# Shaping a nanobody against a bacterial methyltransferase

A phenylalanine on a short strand near the target's C-terminus is the landmark of this site: the nanobody pairs with its backbone and packs against its ring. The target is a bacterial methylated-DNA--protein-cysteine methyltransferase, from a family of DNA repair proteins. All structures and binding effects described here are model predictions, and none is an experimental finding.

Target sequence: MPHFNSELFRQEVINIVSQIPRGRVLTYGQIARLAGHPLHARHVGNALHGLSDEAIPCHRVVNSAGRLAPNWPEQRQLLESEGVLFKPNGNVDLKQAQWEITAFSEP

Starting nanobody: EVQLVESGGGLVQAGGSLRLFCAASGFTSDKLGIAWLRQAPGKRREWVAYISSGGSAKYADSVRDRFTISRDNAKNTVSLQMNSLKPEDTAIYFCAAAFRIKIGGGRFRLIFLHWGQGTQVTVSS

Co-folded model of the target and the binder:
Amino acid sequence: MPHFNSELFRQEVINIVSQIPRGRVLTYGQIARLAGHPLHARHVGNALHGLSDEAIPCHRVVNSAGRLAPNWPEQRQLLESEGVLFKPNGNVDLKQAQWEITAFSEP
Amino acid sequence: EVQLVESGGGLVQAGGSLRLFCAASGFTSDKLGIAWLRQAPGKRREWVAYISSGGSAKYADSVRDRFTISRDNAKNTVSLQMNSLKPEDTAIYFCAAAFRIKIGGGRFRLIFLHWGQGTQVTVSS
């Protein structure tokens, strides 16, 4: 297993989130797996918490069920303005909006 | 919007050369590099070469010393010079926008964000 470094992980989470296209979402678990640390989904949330840089599209990150962040009332409107659809329960329709991306480890 | 278009594929005799091109546009980050991957009939897609935005190149062992990836940042193009081609190099070749991340312990991962449609390379014996 790769050794976990929280500062490196935070920087790479920000880099991944910055690439999410308009109208797509990733889950915290997807981002952790992409960054090489699949068991660290909570650290993804911690890395994004409190970011002040509006250029980083943190609103495009949801949980595994498509649930929005609980203390962020504007998140839904931001996603809807990008064409993201929601289920009746208020979660993002992940079949419609989840961004599917691939990663390879270097030898 | 990231767009990637491959060209330069074709039929070549074993021992010959081809140069593939990847026209890339719409990148929103200078952290993105370009990778070449290939998929032979009946086989899984495999990584071939990667070049960072700064020009640092990496290669799979199977193509090291035969293929050269290069980048023209002014034209937003990446090329793959393929020399000493073998029938085993026959595949659809894809370029992809990718970035390379550190995952600790001196190890790296390539994350592929956007893909071209591919260009066929056929090497006859």

Numbering runs sequentially along each chain and follows no antibody scheme.

The binder makes most of its contacts through CDR3, its long third binding loop. Binder Phe108, Leu110 and Phe112 form backbone hydrogen bonds with target Glu106, Phe104 and Thr102, respectively. Other CDR3 residues reach the target's helices, including Leu8, Glu12, Asn15, Ile16 and Leu34. Every substitution below is made in the binder and judged against the best design so far.

## Phenylalanine 108 to tyrosine

What does adding a hydroxyl to this CDR3 ring do?

Result: Predicted binding is about the same, and phenylalanine stays. Both residues lie against target Glu106 and pair with its backbone. Binder Trp47 picks up a contact with target Phe104, but the hydroxyl itself finds no partner on the target, which may be why it adds nothing.

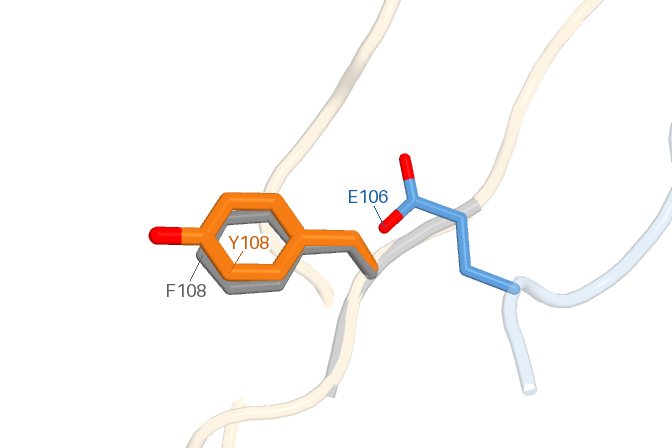
Phenylalanine 108 to tyrosine beside target Glu106, with the old side chain in gray, the new one in orange and the target in blue. In every panel, a dashed line is a polar contact in that particular model; the text goes by what most predictions agree on, which may be fewer bonds.

## Arginine 109 to phenylalanine

How does an aromatic ring fare in place of this CDR3 charge?

Result: The mutant is a far poorer predicted binder, so arginine is kept. Arginine hydrogen-bonds to target Ser105 and the backbone of target Arg33 while resting on target Ala103. Phenylalanine yields no reliable model of the complex. Its side chain cannot donate hydrogen bonds, a plausible cause of the loss.

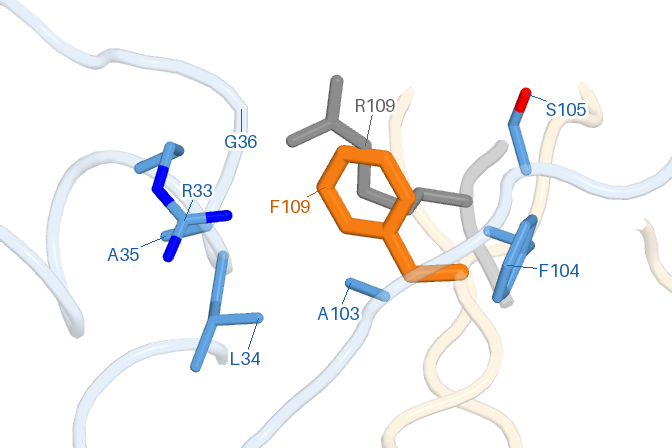
Arginine 109 to phenylalanine, with target residues including Arg33, Leu34, Ala103 and Ser105.

## Glycine 104 to threonine

What happens when this CDR3 glycine gains a small, branched side chain?

Result: Threonine makes a poorer predicted binder and is dropped. Glycine only grazes target Pro2, His3 and Leu8, and the mutant cannot be placed on the target with confidence. Glycine may matter because it allows backbone angles that other residues resist.

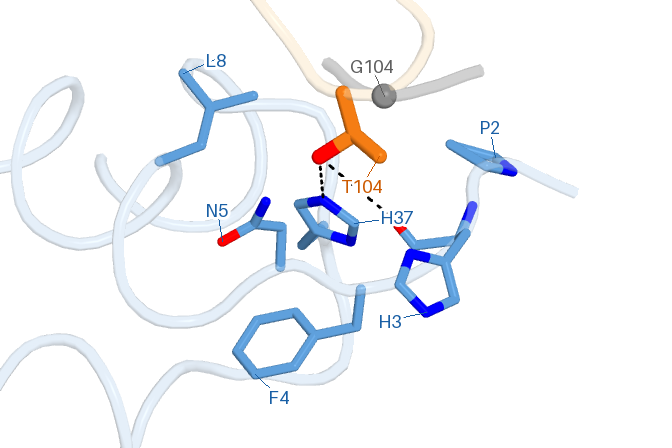
Glycine 104 to threonine, with target residues including Pro2, His3, Leu8 and His37.

## Isoleucine 111 to phenylalanine

How does a larger hydrophobic residue do at this CDR3 position?

Result: This is a much poorer predicted binder, and the starting design stands. Isoleucine sits against target Ile16 and Leu34, both on helices. No dependable pose emerges for phenylalanine, so it is only an inference that the rigid ring is too bulky for this spot.

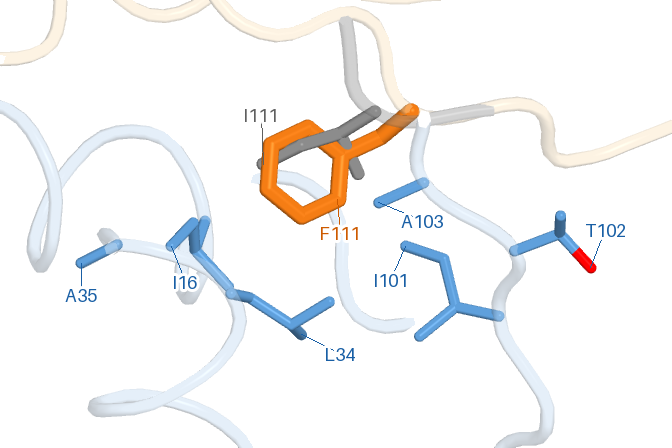
Isoleucine 111 to phenylalanine, with target residues including Ile16, Leu34 and Ala103.

## Lysine 102 to asparagine

What follows when a short, neutral amide replaces this CDR3 lysine?

Result: Asparagine gives a better predicted binder, which becomes the best design so far. It keeps lysine's contact with target Leu8 and adds a backbone hydrogen bond to target Glu12. Next door, binder Ile101 now reaches target Ile16. Together these changes suggest that the loop settles more snugly against the helix.

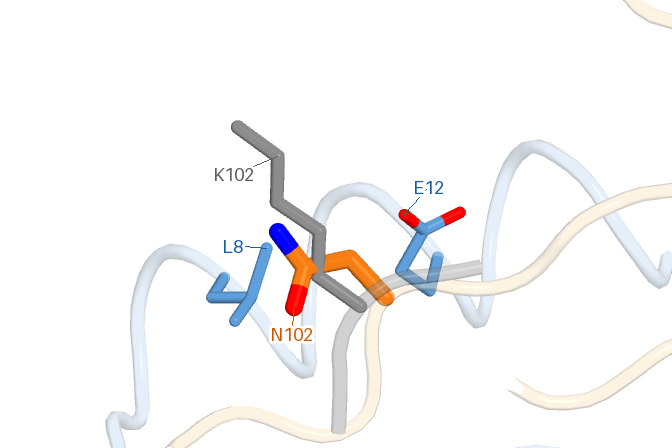
Lysine 102 to asparagine beside target Leu8 and Glu12.

## Phenylalanine 112 to histidine

How does a smaller, polar ring compare near the end of CDR3?

Result: The mutant is a poorer predicted binder, and phenylalanine remains. The backbone hydrogen bond to target Thr102 survives. However, phenylalanine covers target Thr102, Ala103 and Phe104, whereas histidine packs only against Phe104. The broader nonpolar ring probably supplies something that backbone pairing alone does not.

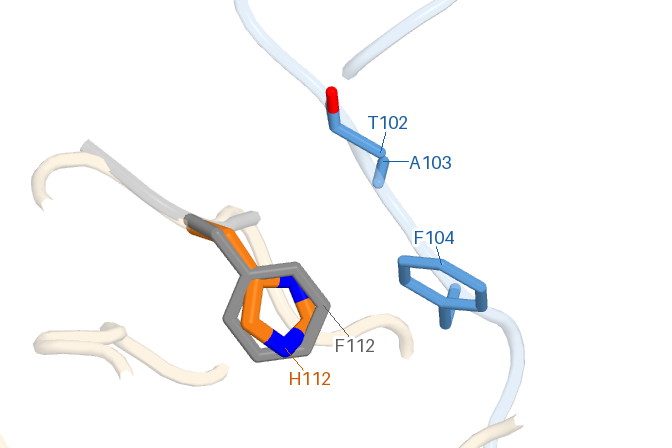
Phenylalanine 112 to histidine beside target Thr102, Ala103 and Phe104.

## Tyrosine 59 to asparagine

What is the effect of trading this CDR2 ring for an amide?

Result: The mutant is neither a better nor a poorer predicted binder, so tyrosine stays. Tyrosine merely brushes target Pro107, and asparagine has no consistent contact with the target. Binder Lys58 gains a salt bridge to target Glu106 without a net benefit. Position 59 appears peripheral.

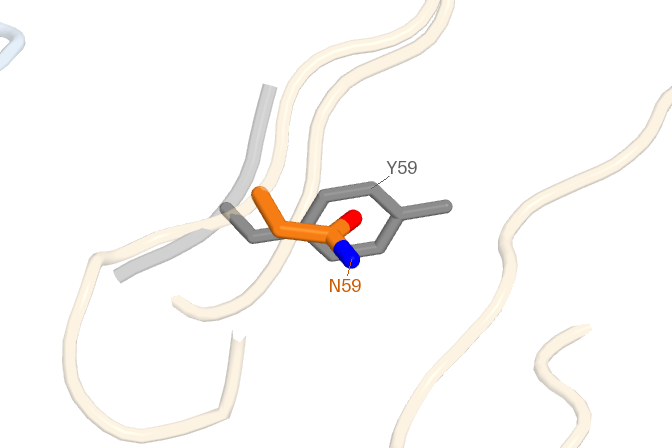
Tyrosine 59 to asparagine, with no target residue near enough to be drawn.

## Glycine 104 to methionine

How does a long, flexible side chain fare at this CDR3 position?

Result: A far poorer predicted binder results, and glycine is retained. Glycine makes only glancing contact with target Pro2 and Leu8, and the methionine mutant has no trustworthy pose to inspect. Since methionine is unbranched, the difficulty at this position seems to go beyond threonine's branching.

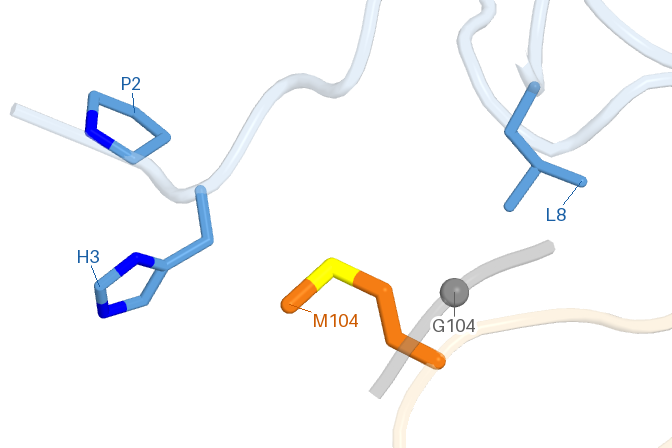
Glycine 104 to methionine beside target Pro2, His3 and Leu8.

## Isoleucine 111 to leucine

What does moving the branch point of this CDR3 side chain do?

Result: The leucine mutant is a better predicted binder and is carried forward, along with Asn102. Leucine holds the contacts with target Ile16 and Leu34 and extends to target Ala103, while binder Leu113 gains target Ile101. Set beside the phenylalanine result, this suggests a hydrophobic patch that is selective for shape as well as size.

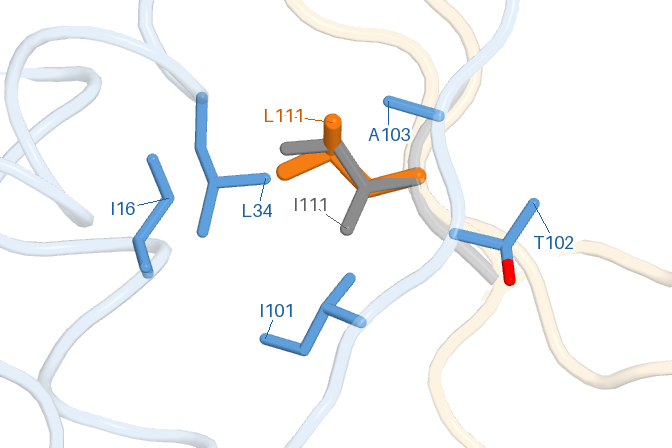
Isoleucine 111 to leucine among target Ile16, Leu34, Ile101, Thr102 and Ala103.

## Isoleucine 101 to tryptophan

What happens with the largest aromatic residue at this point in CDR3?

Result: Tryptophan makes a much poorer predicted binder and is set aside. Isoleucine touches target Glu12 and Ile16, but tryptophan keeps only Glu12. Binder Asn102 also loses its contact with target Leu8 and its hydrogen bond to target Glu12, and binder Ile103 loses its hydrogen bond to target His37. The bulky ring probably pushes this stretch of loop out of place.

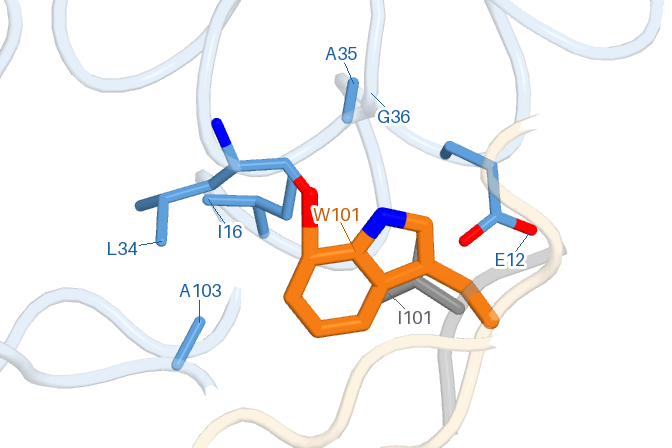
Isoleucine 101 to tryptophan, with target residues including Glu12, Ile16, Leu34 and Ala35.

## Leucine 110 to histidine

How does a polar ring compare with this CDR3 leucine?

Result: The two are comparable predicted binders, and leucine stays. Histidine preserves the backbone pairing with target Phe104 and the packing against target Glu106, to which it adds a hydrogen bond. Elsewhere, binder Ile103 gains target Ala35, and binder Leu111 swaps target Ala103 for target Ile101. Binder Arg100 and Leu113 each lose some packing, so gains and losses may cancel.

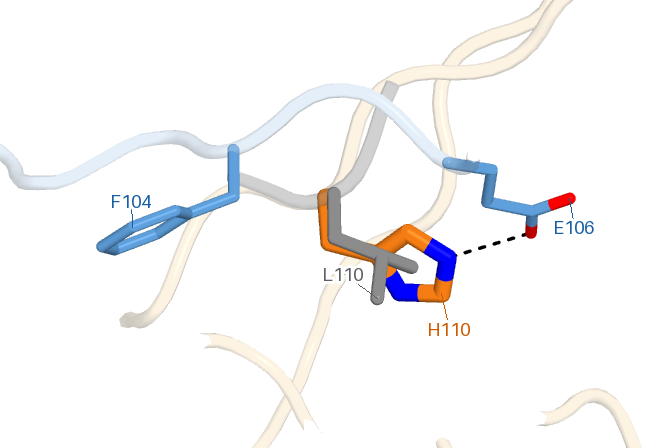
Leucine 110 to histidine beside target Phe104 and Glu106.

## Glycine 104 to threonine, in a different background

How does this substitution fare now that the binder carries Asn102 and Leu111?

Result: Here it gives a far poorer predicted binder, and glycine again stays. Glycine skims target Pro2 and Leu8, whereas threonine skims target His3 and His37. Binder Ile103 loses its backbone hydrogen bond to target His37, and binder Phe99 and Arg100 lose packing against target Gln19 and Glu106, respectively. Such scattered losses suggest that a side chain here distorts the loop.

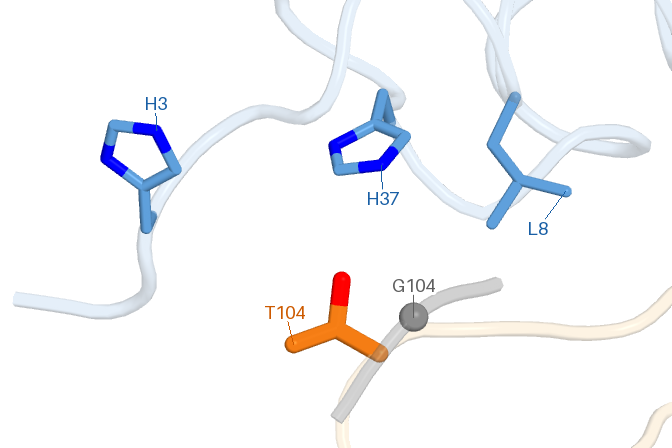
Glycine 104 to threonine beside target His3, Leu8 and His37.

## Asparagine 102 to arginine

What does a long, positively charged side chain do at this CDR3 position?

Result: Predicted binding is essentially unchanged, so asparagine is kept. Arginine retains the contact with target Leu8 and the backbone hydrogen bond to target Glu12. It adds packing and a salt bridge with Glu12, plus a hydrogen bond to target Gln11. The contacts do not explain why these additions bring no gain. Asparagine and arginine do share the backbone bond that lysine lacks, which may matter more than charge.

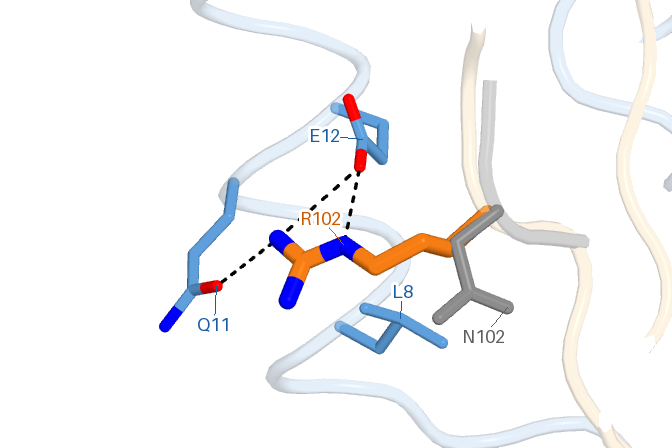
Asparagine 102 to arginine beside target Leu8, Gln11 and Glu12.

## Arginine 109 to histidine

How does a compact, polar ring do in place of this CDR3 arginine?

Result: Histidine gives a similar predicted binder and is not adopted. It still rests on target Ala103, and it hydrogen-bonds to the backbone of target Leu34 instead of Arg33. Binder Ile103 gains target Ala35, while binder Leu111 loses target Ile16 and binder Phe112 loses its backbone bond to target Thr102. The contrast with phenylalanine suggests that position 109 needs a side chain able to hydrogen-bond to the target's backbone.

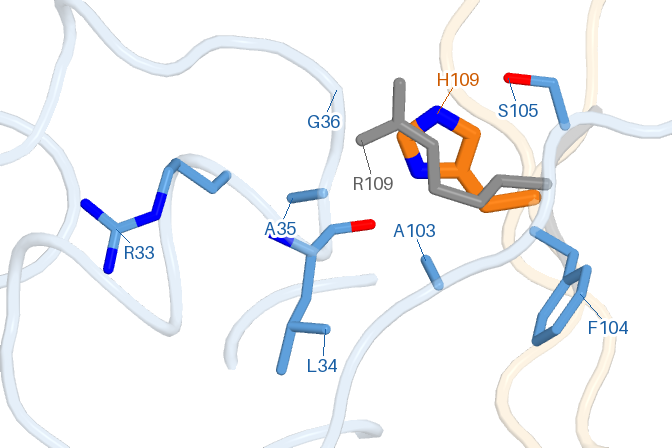
Arginine 109 to histidine, with target residues including Arg33, Leu34 and Ala103.

## Phenylalanine 108 to histidine

What changes when this CDR3 ring becomes smaller and more polar?

Result: As a predicted binder, the mutant is level with the best design so far, which keeps its phenylalanine. Both the backbone pairing and the packing with target Glu106 persist, as they do with tyrosine. The type of ring seems to matter little here.

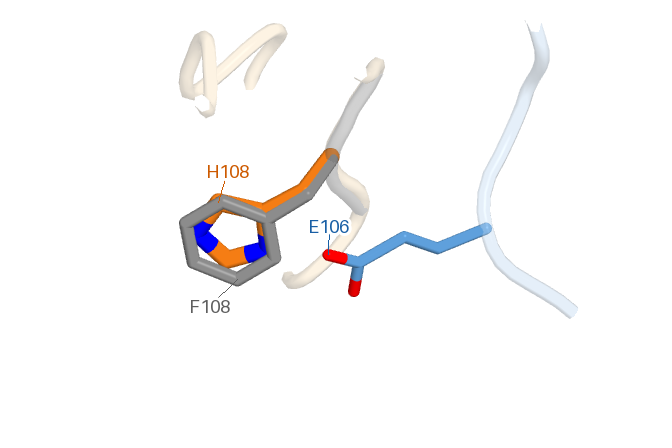
Phenylalanine 108 to histidine beside target Glu106.

## Phenylalanine 99 to leucine

How does an aliphatic side chain compare with this ring early in CDR3?

Result: Leucine produces a better predicted binder and is kept. Phenylalanine lies against target Asn15 and Gln19, whereas leucine contacts target Asn15 and Ile16. Binder Leu32, in CDR1, takes over the contact with Gln19. The smaller side chain appears to reach the helix's hydrophobic surface while leaving room for a neighboring loop.

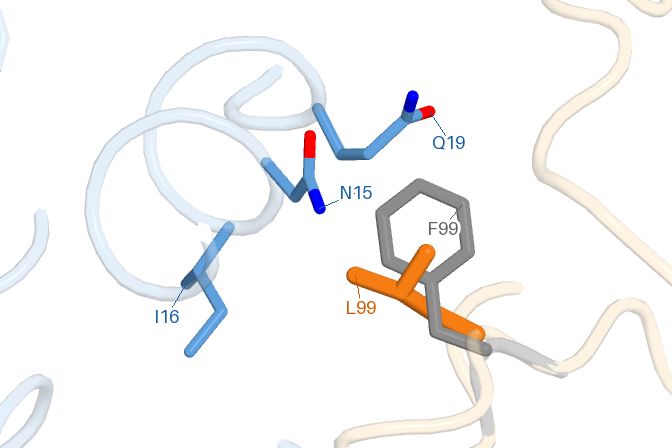
Phenylalanine 99 to leucine beside target Asn15, Ile16 and Gln19.

## The resulting design

The best design overall combines lysine 102 to asparagine, isoleucine 111 to leucine and phenylalanine 99 to leucine. It is a far better predicted binder than the start, and its interface is modelled with confidence.

Final sequence: EVQLVESGGGLVQAGGSLRLFCAASGFTSDKLGIAWLRQAPGKRREWVAYISSGGSAKYADSVRDRFTISRDNAKNTVSLQMNSLKPEDTAIYFCAAALRINIGGGRFRLLFLHWGQGTQVTVSS

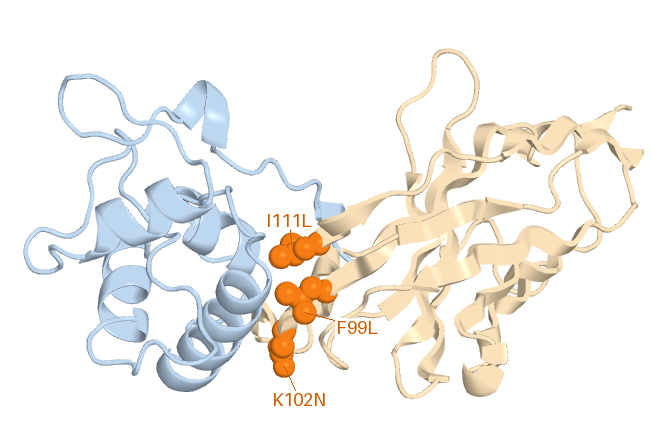
The whole final complex, with the target in pale blue, the binder in pale orange and the side chains that differ from the start as orange spheres.

## What this target wants from a binder

The predictions favor medium-sized aliphatic side chains around target Ile16, supplied by binder Leu99, Ile101 and Leu111. They also favor a CDR3 whose backbone pairs with target Thr102, Phe104 and Glu106. Along that stretch, binder position 112 prefers phenylalanine to histidine, whereas positions 108 and 110 tolerate a polar ring. The binder's framework residues Leu37 and Trp47 add packing around target Phe104.

Among polar contacts, the predictions favor a hydrogen-bond donor at binder position 109, either arginine or histidine. At binder position 102, they favor asparagine or arginine, both of which come with a backbone hydrogen bond to target Glu12. Extra salt bridges bring no clear predicted gain.

The predictions argue against large aromatic rings at binder positions 99, 101 and 111, and against a nonpolar ring at 109. They also argue against replacing binder Gly104, which seems to shape the loop even though it scarcely meets the target.